User: What chemical problem does this site on the medium/long-chain acyl-CoA thioesterase YigI, from Rhodospirillales, pose for a 70-residue minibinder?

Target: MPTLIPKTPVQQRVLANFQQQNFLGLIGAELTLVEPGRVVIEMPFDPKLTQQHQALHAGVTSTIADTAAGYAALTTMPEGADVMTIEFKVNLMAPGRGVRFKADARAVRTGRTVTVVEARVSALQESGIWVETASFLGTMICLMPK

Starting binder: MTVEELARALAEAQRRARENPTPQTLENLMVVAARLIRAMVMEGYPESDPDAVERIFEEAYRYLRRNFLN

Expert: The binder's second and third helices must cover hydrophobic strand residues, including target Ile86, Val114 and Ile141, while accommodating acidic Glu87 and basic Arg109 and Arg112. The structures are computed, and each binding change reflects a model's assessment of that variant's interface, not a measurement.

User: What do V31R, D51R and E54S do together? Binder Val31 grazes target Ile86, Asp51 and Glu54 pair with target Arg109, and Glu54 hydrogen-bonds to the target backbone from Arg112 to Val114.

Expert: The combination is predicted to be strongly deleterious, leaving no reliable binding pose. Removing acids and adding arginines probably suits this basic patch poorly, though no substitution is isolated.

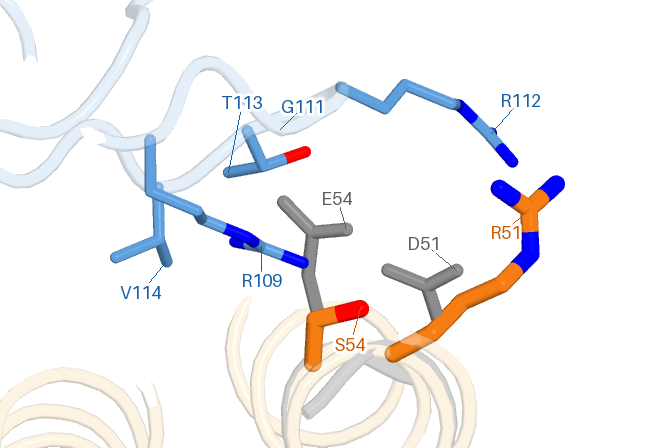
E54S and D51R, overlaid on the earlier pose near target Arg109 and Gly111 to Val114, with old side chains gray, new ones orange and target residues blue. Here and below, any dashes link polar atoms that lie close in one sampled model; the text goes by what most predictions agree on, which may be fewer bonds.

User: Back on the starting design, what about R18E, R35Q and R65Q? Arg18 has no steady contact, Arg35 salt-bridges target Glu87, and Arg65 brushes target Met144.

Expert: This variant is predicted to be beneficial and becomes the best design so far. Gln35 still packs against Glu87, Glu18 and Gln65 make no lasting contact, and binder Arg38 gains packing on target Gly138 and Thr139. Less positive charge may help near the target's arginines, but the credit cannot be divided.

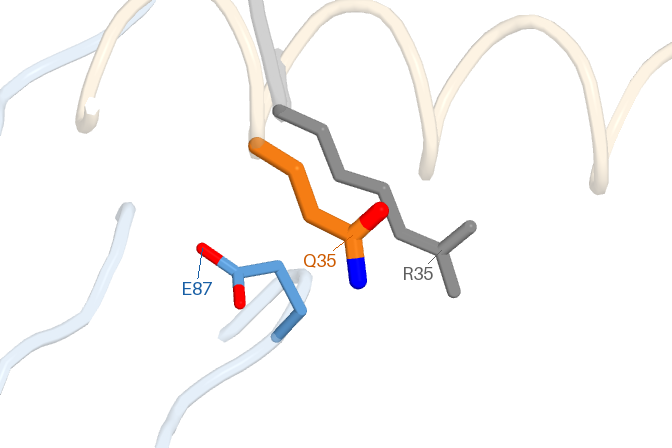
R35Q beside target Glu87.

User: Phe57 rests on target Ile86, Thr113, Val114 and Ile141. How does F57M fare?

Expert: It is predicted to be deleterious and is dropped. Methionine keeps Val114 and Ile141 but loses the others, and binder Arg38 gives up its added packing. The phenyl ring probably fits this patch more closely.

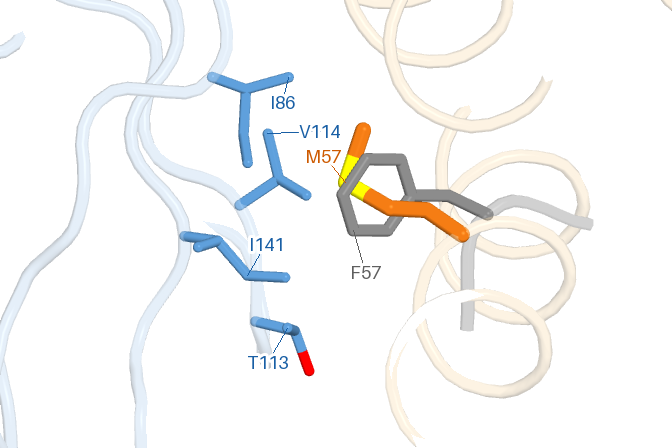
F57M with target Ile86, Thr113, Val114 and Ile141.

User: And A34V, where alanine packs against target Ile86 and Thr139?

Expert: The prediction is strongly deleterious, with no dependable pose, so alanine stays. The helix likely lies too close to the strands for a branched side chain.

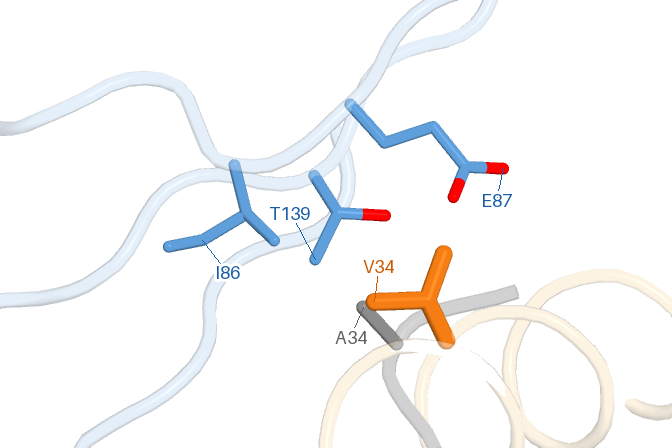
A34V near target Ile86, Glu87 and Thr139.

User: What about R38L with R55K? Arg38 pairs with target Glu87 and lies across Val116 and Leu137 to Thr139, while Arg55 skims target Arg112.

Expert: Together they are predicted to be strongly deleterious and are discarded. No convincing complex emerges. Leucine lacks arginine's reach and charge, making it the likelier cause, though the lysine may contribute.

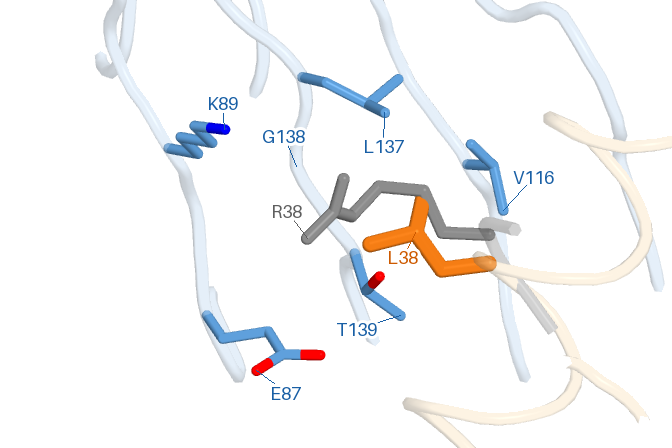
R38L near target Glu87, Val116 and Leu137 to Thr139.

User: Glu54 engages the target's Arg109 and loop backbone, and Phe57 covers its hydrophobic patch. What follows from E54M with F57V?

Expert: A strongly deleterious prediction, without a trustworthy pose, so neither is kept. Methionine cannot replace a carboxylate's polar bonds, and valine covers less surface than a ring. Either could be responsible.

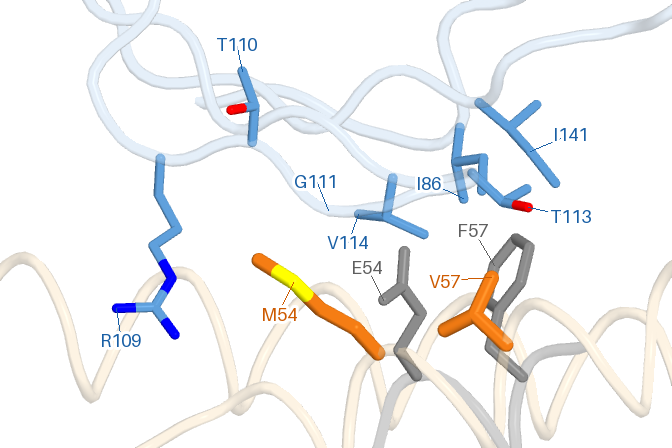
E54M and F57V near target Ile86, Arg109, Thr113, Val114 and Ile141.

User: Ala7, in the first helix, has no steady target contact. What does A7S do?

Expert: It is predicted to be strongly beneficial, giving a new best design so far. Ser7 also stays off the target, but binder Asp51 switches from target Arg109 to Arg112, and binder Glu54 adds a salt bridge to Arg112. The effect is presumably indirect, and the contacts do not show how it arises.

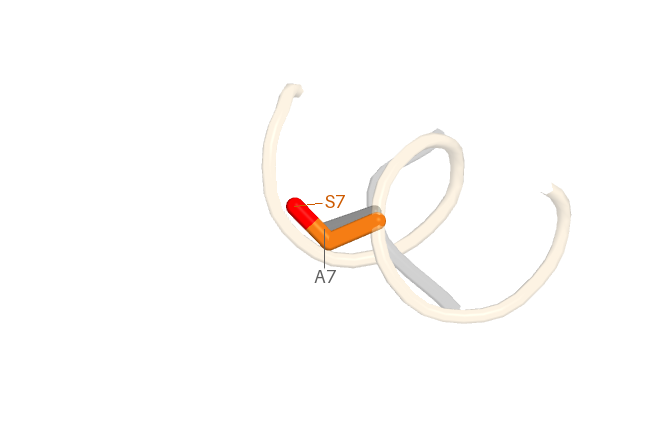
A7S, with no target residue close enough to draw.

User: How about R55W with E58T? Arg55 lies against the like-charged target Arg112, while Glu58 salt-bridges that arginine and both packs and hydrogen-bonds with target Thr113.

Expert: The pair is predicted to be deleterious and is set aside. Trp55 finds no stable partner, and Thr58 keeps only the hydrogen bond. Binder Glu47 loses its bridge to target Arg109, and Asp51 returns there from Arg112. Losing an acid may outweigh any relief of repulsion.

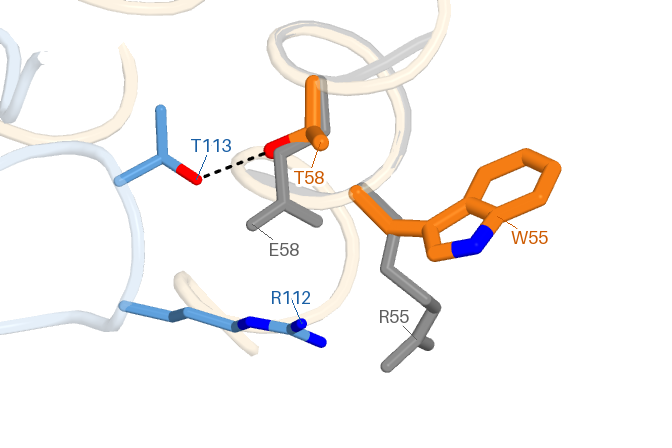
E58T and R55W beside target Arg112 and Thr113.

User: What of P50R, E54V and F57Y? Pro50 grazes target Arg109, Glu54 binds both target arginines and the loop backbone, and Phe57 sits on the hydrophobic patch.

Expert: This variant is predicted to be strongly deleterious, has no credible pose and is dropped. Losing the Glu54 carboxylate is again a plausible cause, but so is the added positive charge or the tyrosine hydroxyl.

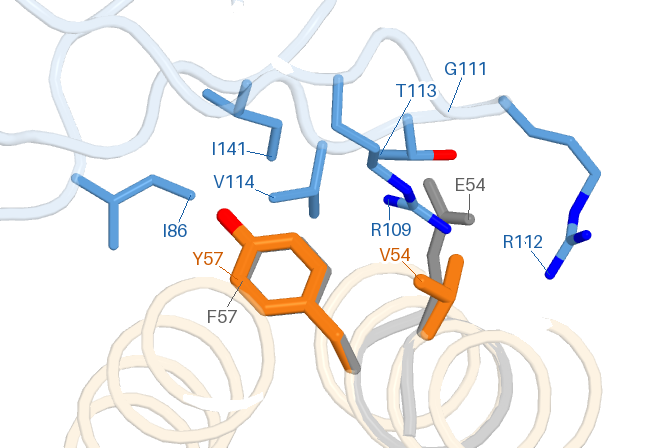
E54V and F57Y, overlaid on the earlier pose near target Ile86, Arg109, Gly111 to Val114 and Ile141.

User: And R66K, at a position without a steady target contact?

Expert: That substitution is predicted to be neutral, and arginine stays. Lysine makes no lasting contact either and preserves the charge, which probably explains the similar result.

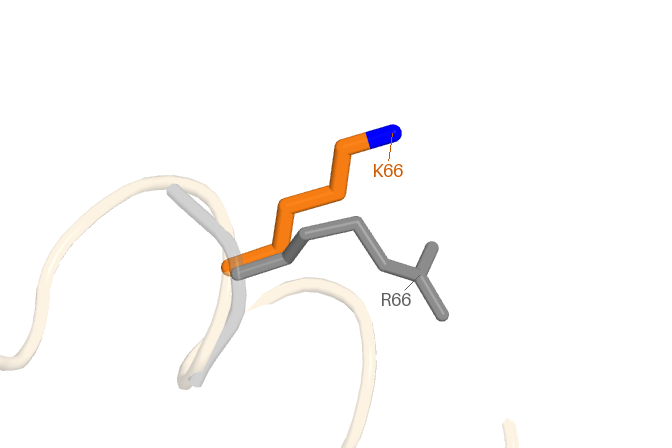
R66K, with no target residue within drawing range.

User: Pro46, in the loop before the third helix, also stays off the target. What happens with P46D?

Expert: The change is predicted to be strongly deleterious and is not kept. Asp46 gains no partner, while binder Glu47 and Asp51 lose their bridges to target Arg109 and Arg112, respectively. Proline's rigidity may help position those acids.

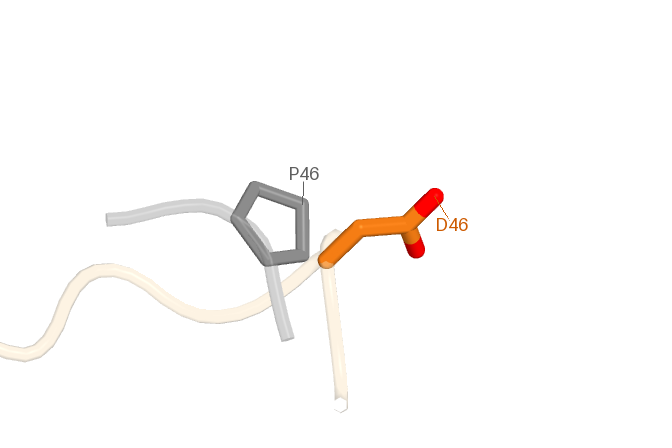
P46D, with no target residue nearby to show.

User: What about N67F? Asn67, late in the third helix, has no regular target partner.

Expert: Strongly deleterious is the prediction, so asparagine remains. Phe67 makes no steady contact, binder Glu47 loses target Arg109, and binder Asp51 shifts there from Arg112. The contacts do not explain this distant effect.

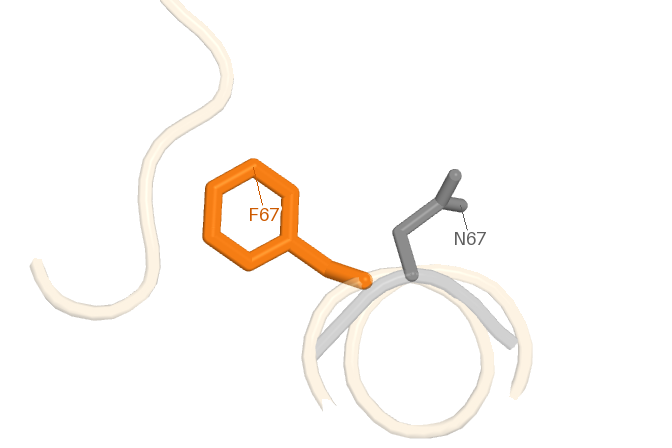
N67F, too far from target residues for any to be drawn.

User: Neither Ala11 nor Asp49 consistently touches the target. How do A11G and D49Y fare together?

Expert: They are predicted to be beneficial, and this becomes the best design so far. Neither new residue makes a steady contact, so the interface offers no explanation, and neither can be credited alone.

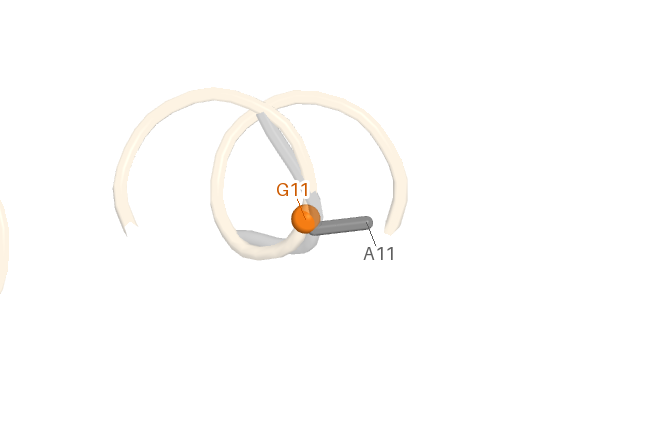
A11G, with no target residue close enough to appear.

User: In this design, Glu58 packs and hydrogen-bonds with target Thr113. What does E58Q do?

Expert: It is predicted to be strongly deleterious, so glutamate stays. Gln58 preserves both interactions, while binder Asp51 picks up target Arg109 and binder Glu54 packs on Thr113. Since the shape changes little, the negative charge probably matters near target Arg112, even without a steady salt bridge.

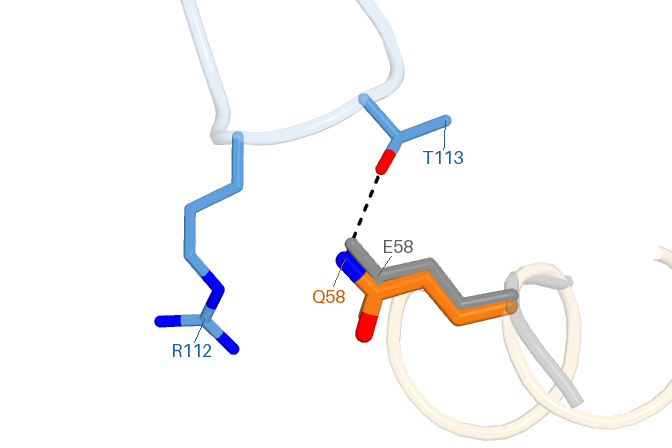
E58Q beside target Arg112 and Thr113.

User: And E47H with E58N? Glu47 pairs with target Arg109, and Glu58 contacts target Thr113.

Expert: This combination is predicted to be deleterious and is left behind. His47 loses the pairing, binder Asp51 takes up Arg109, and Asn58 retains only the hydrogen bond. Lost negative charge fits again, though the contacts do not explain why the setback is smaller than with E58Q.

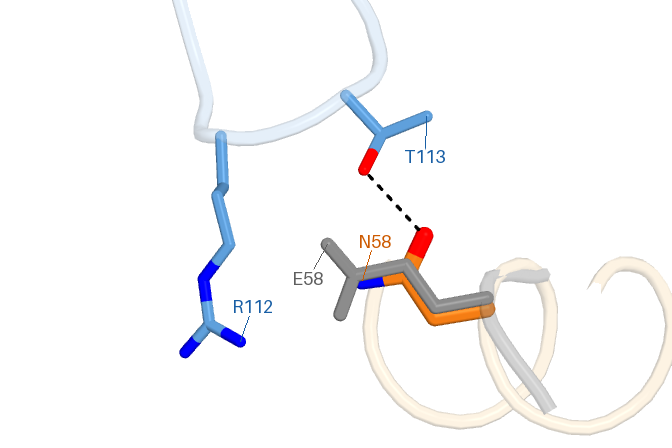
E58N beside target Arg112 and Thr113.

User: What about M30V with E58Q? Met30 has no steady contact, and Glu58 lies against target Thr113.

Expert: The pair is predicted to be strongly deleterious and is discarded. Val30 brushes target Ile86, binder Ala34 loses that contact, and binder Tyr61 gains target Met84. Gln58 still holds Thr113. E58Q alone gives a similar prediction, so it may account for the result.

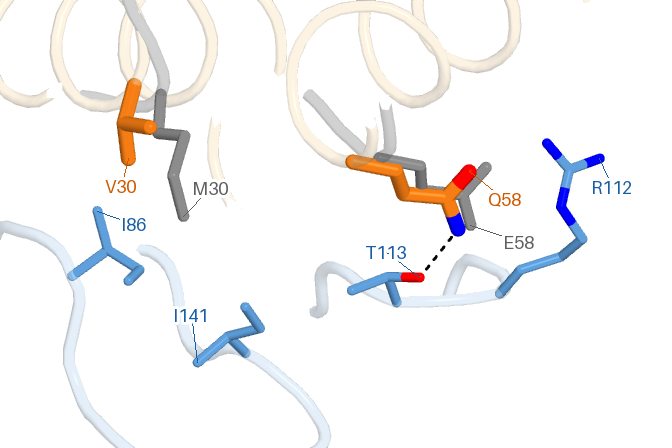
E58Q and M30V with target Ile86, Arg112, Thr113 and Ile141.

User: Which design is best overall?

Expert: The one carrying A7S, A11G, R18E, R35Q, D49Y and R65Q. Together these are predicted to be strongly beneficial relative to the start, with a confidently modelled interface, although only Gln35 among them steadily touches the target.

Final binder: MTVEELSRALGEAQRRAEENPTPQTLENLMVVAAQLIRAMVMEGYPESYPDAVERIFEEAYRYLQRNFLN

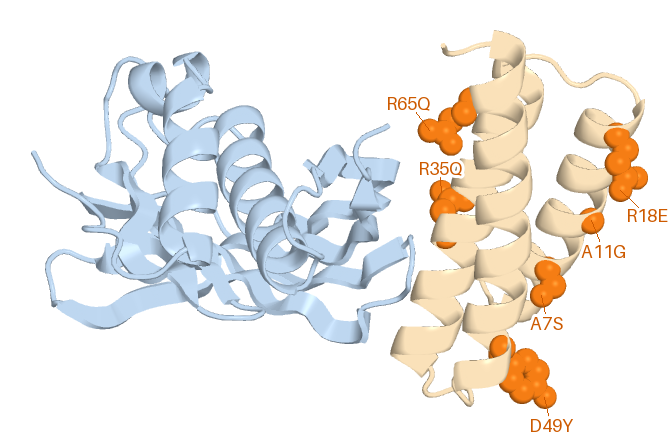
The final complex, with the target pale blue, the binder pale orange and side chains that differ from the start as orange spheres.

User: What does this target want from a binder?

Expert: On the second helix, the predictions favor a small Ala34 against target Ile86 and Thr139, and a long, basic Arg38 reaching target Glu87. Binder Ile37, Val41 and Met42 supply hydrophobic packing, though they are untested, and position 35 can do without a salt bridge.

On the third helix, they favor Phe57 over target Ile86, Val114 and Ile141, with the untested Tyr61 alongside. They also favor acids facing the basic loop: Glu54 for target Arg109 and the backbone, Glu58 at target Thr113, and probably Glu47. The evidence for Arg38, Glu47 and Glu54 comes only from combined substitutions.

The predictions argue against neutralizing those acids, enlarging Ala34 or replacing the Phe57 ring. They also caution against treating positions off the interface as free, since binder Ser7, Pro46 and Asn67 all influence predicted binding without steadily touching the target.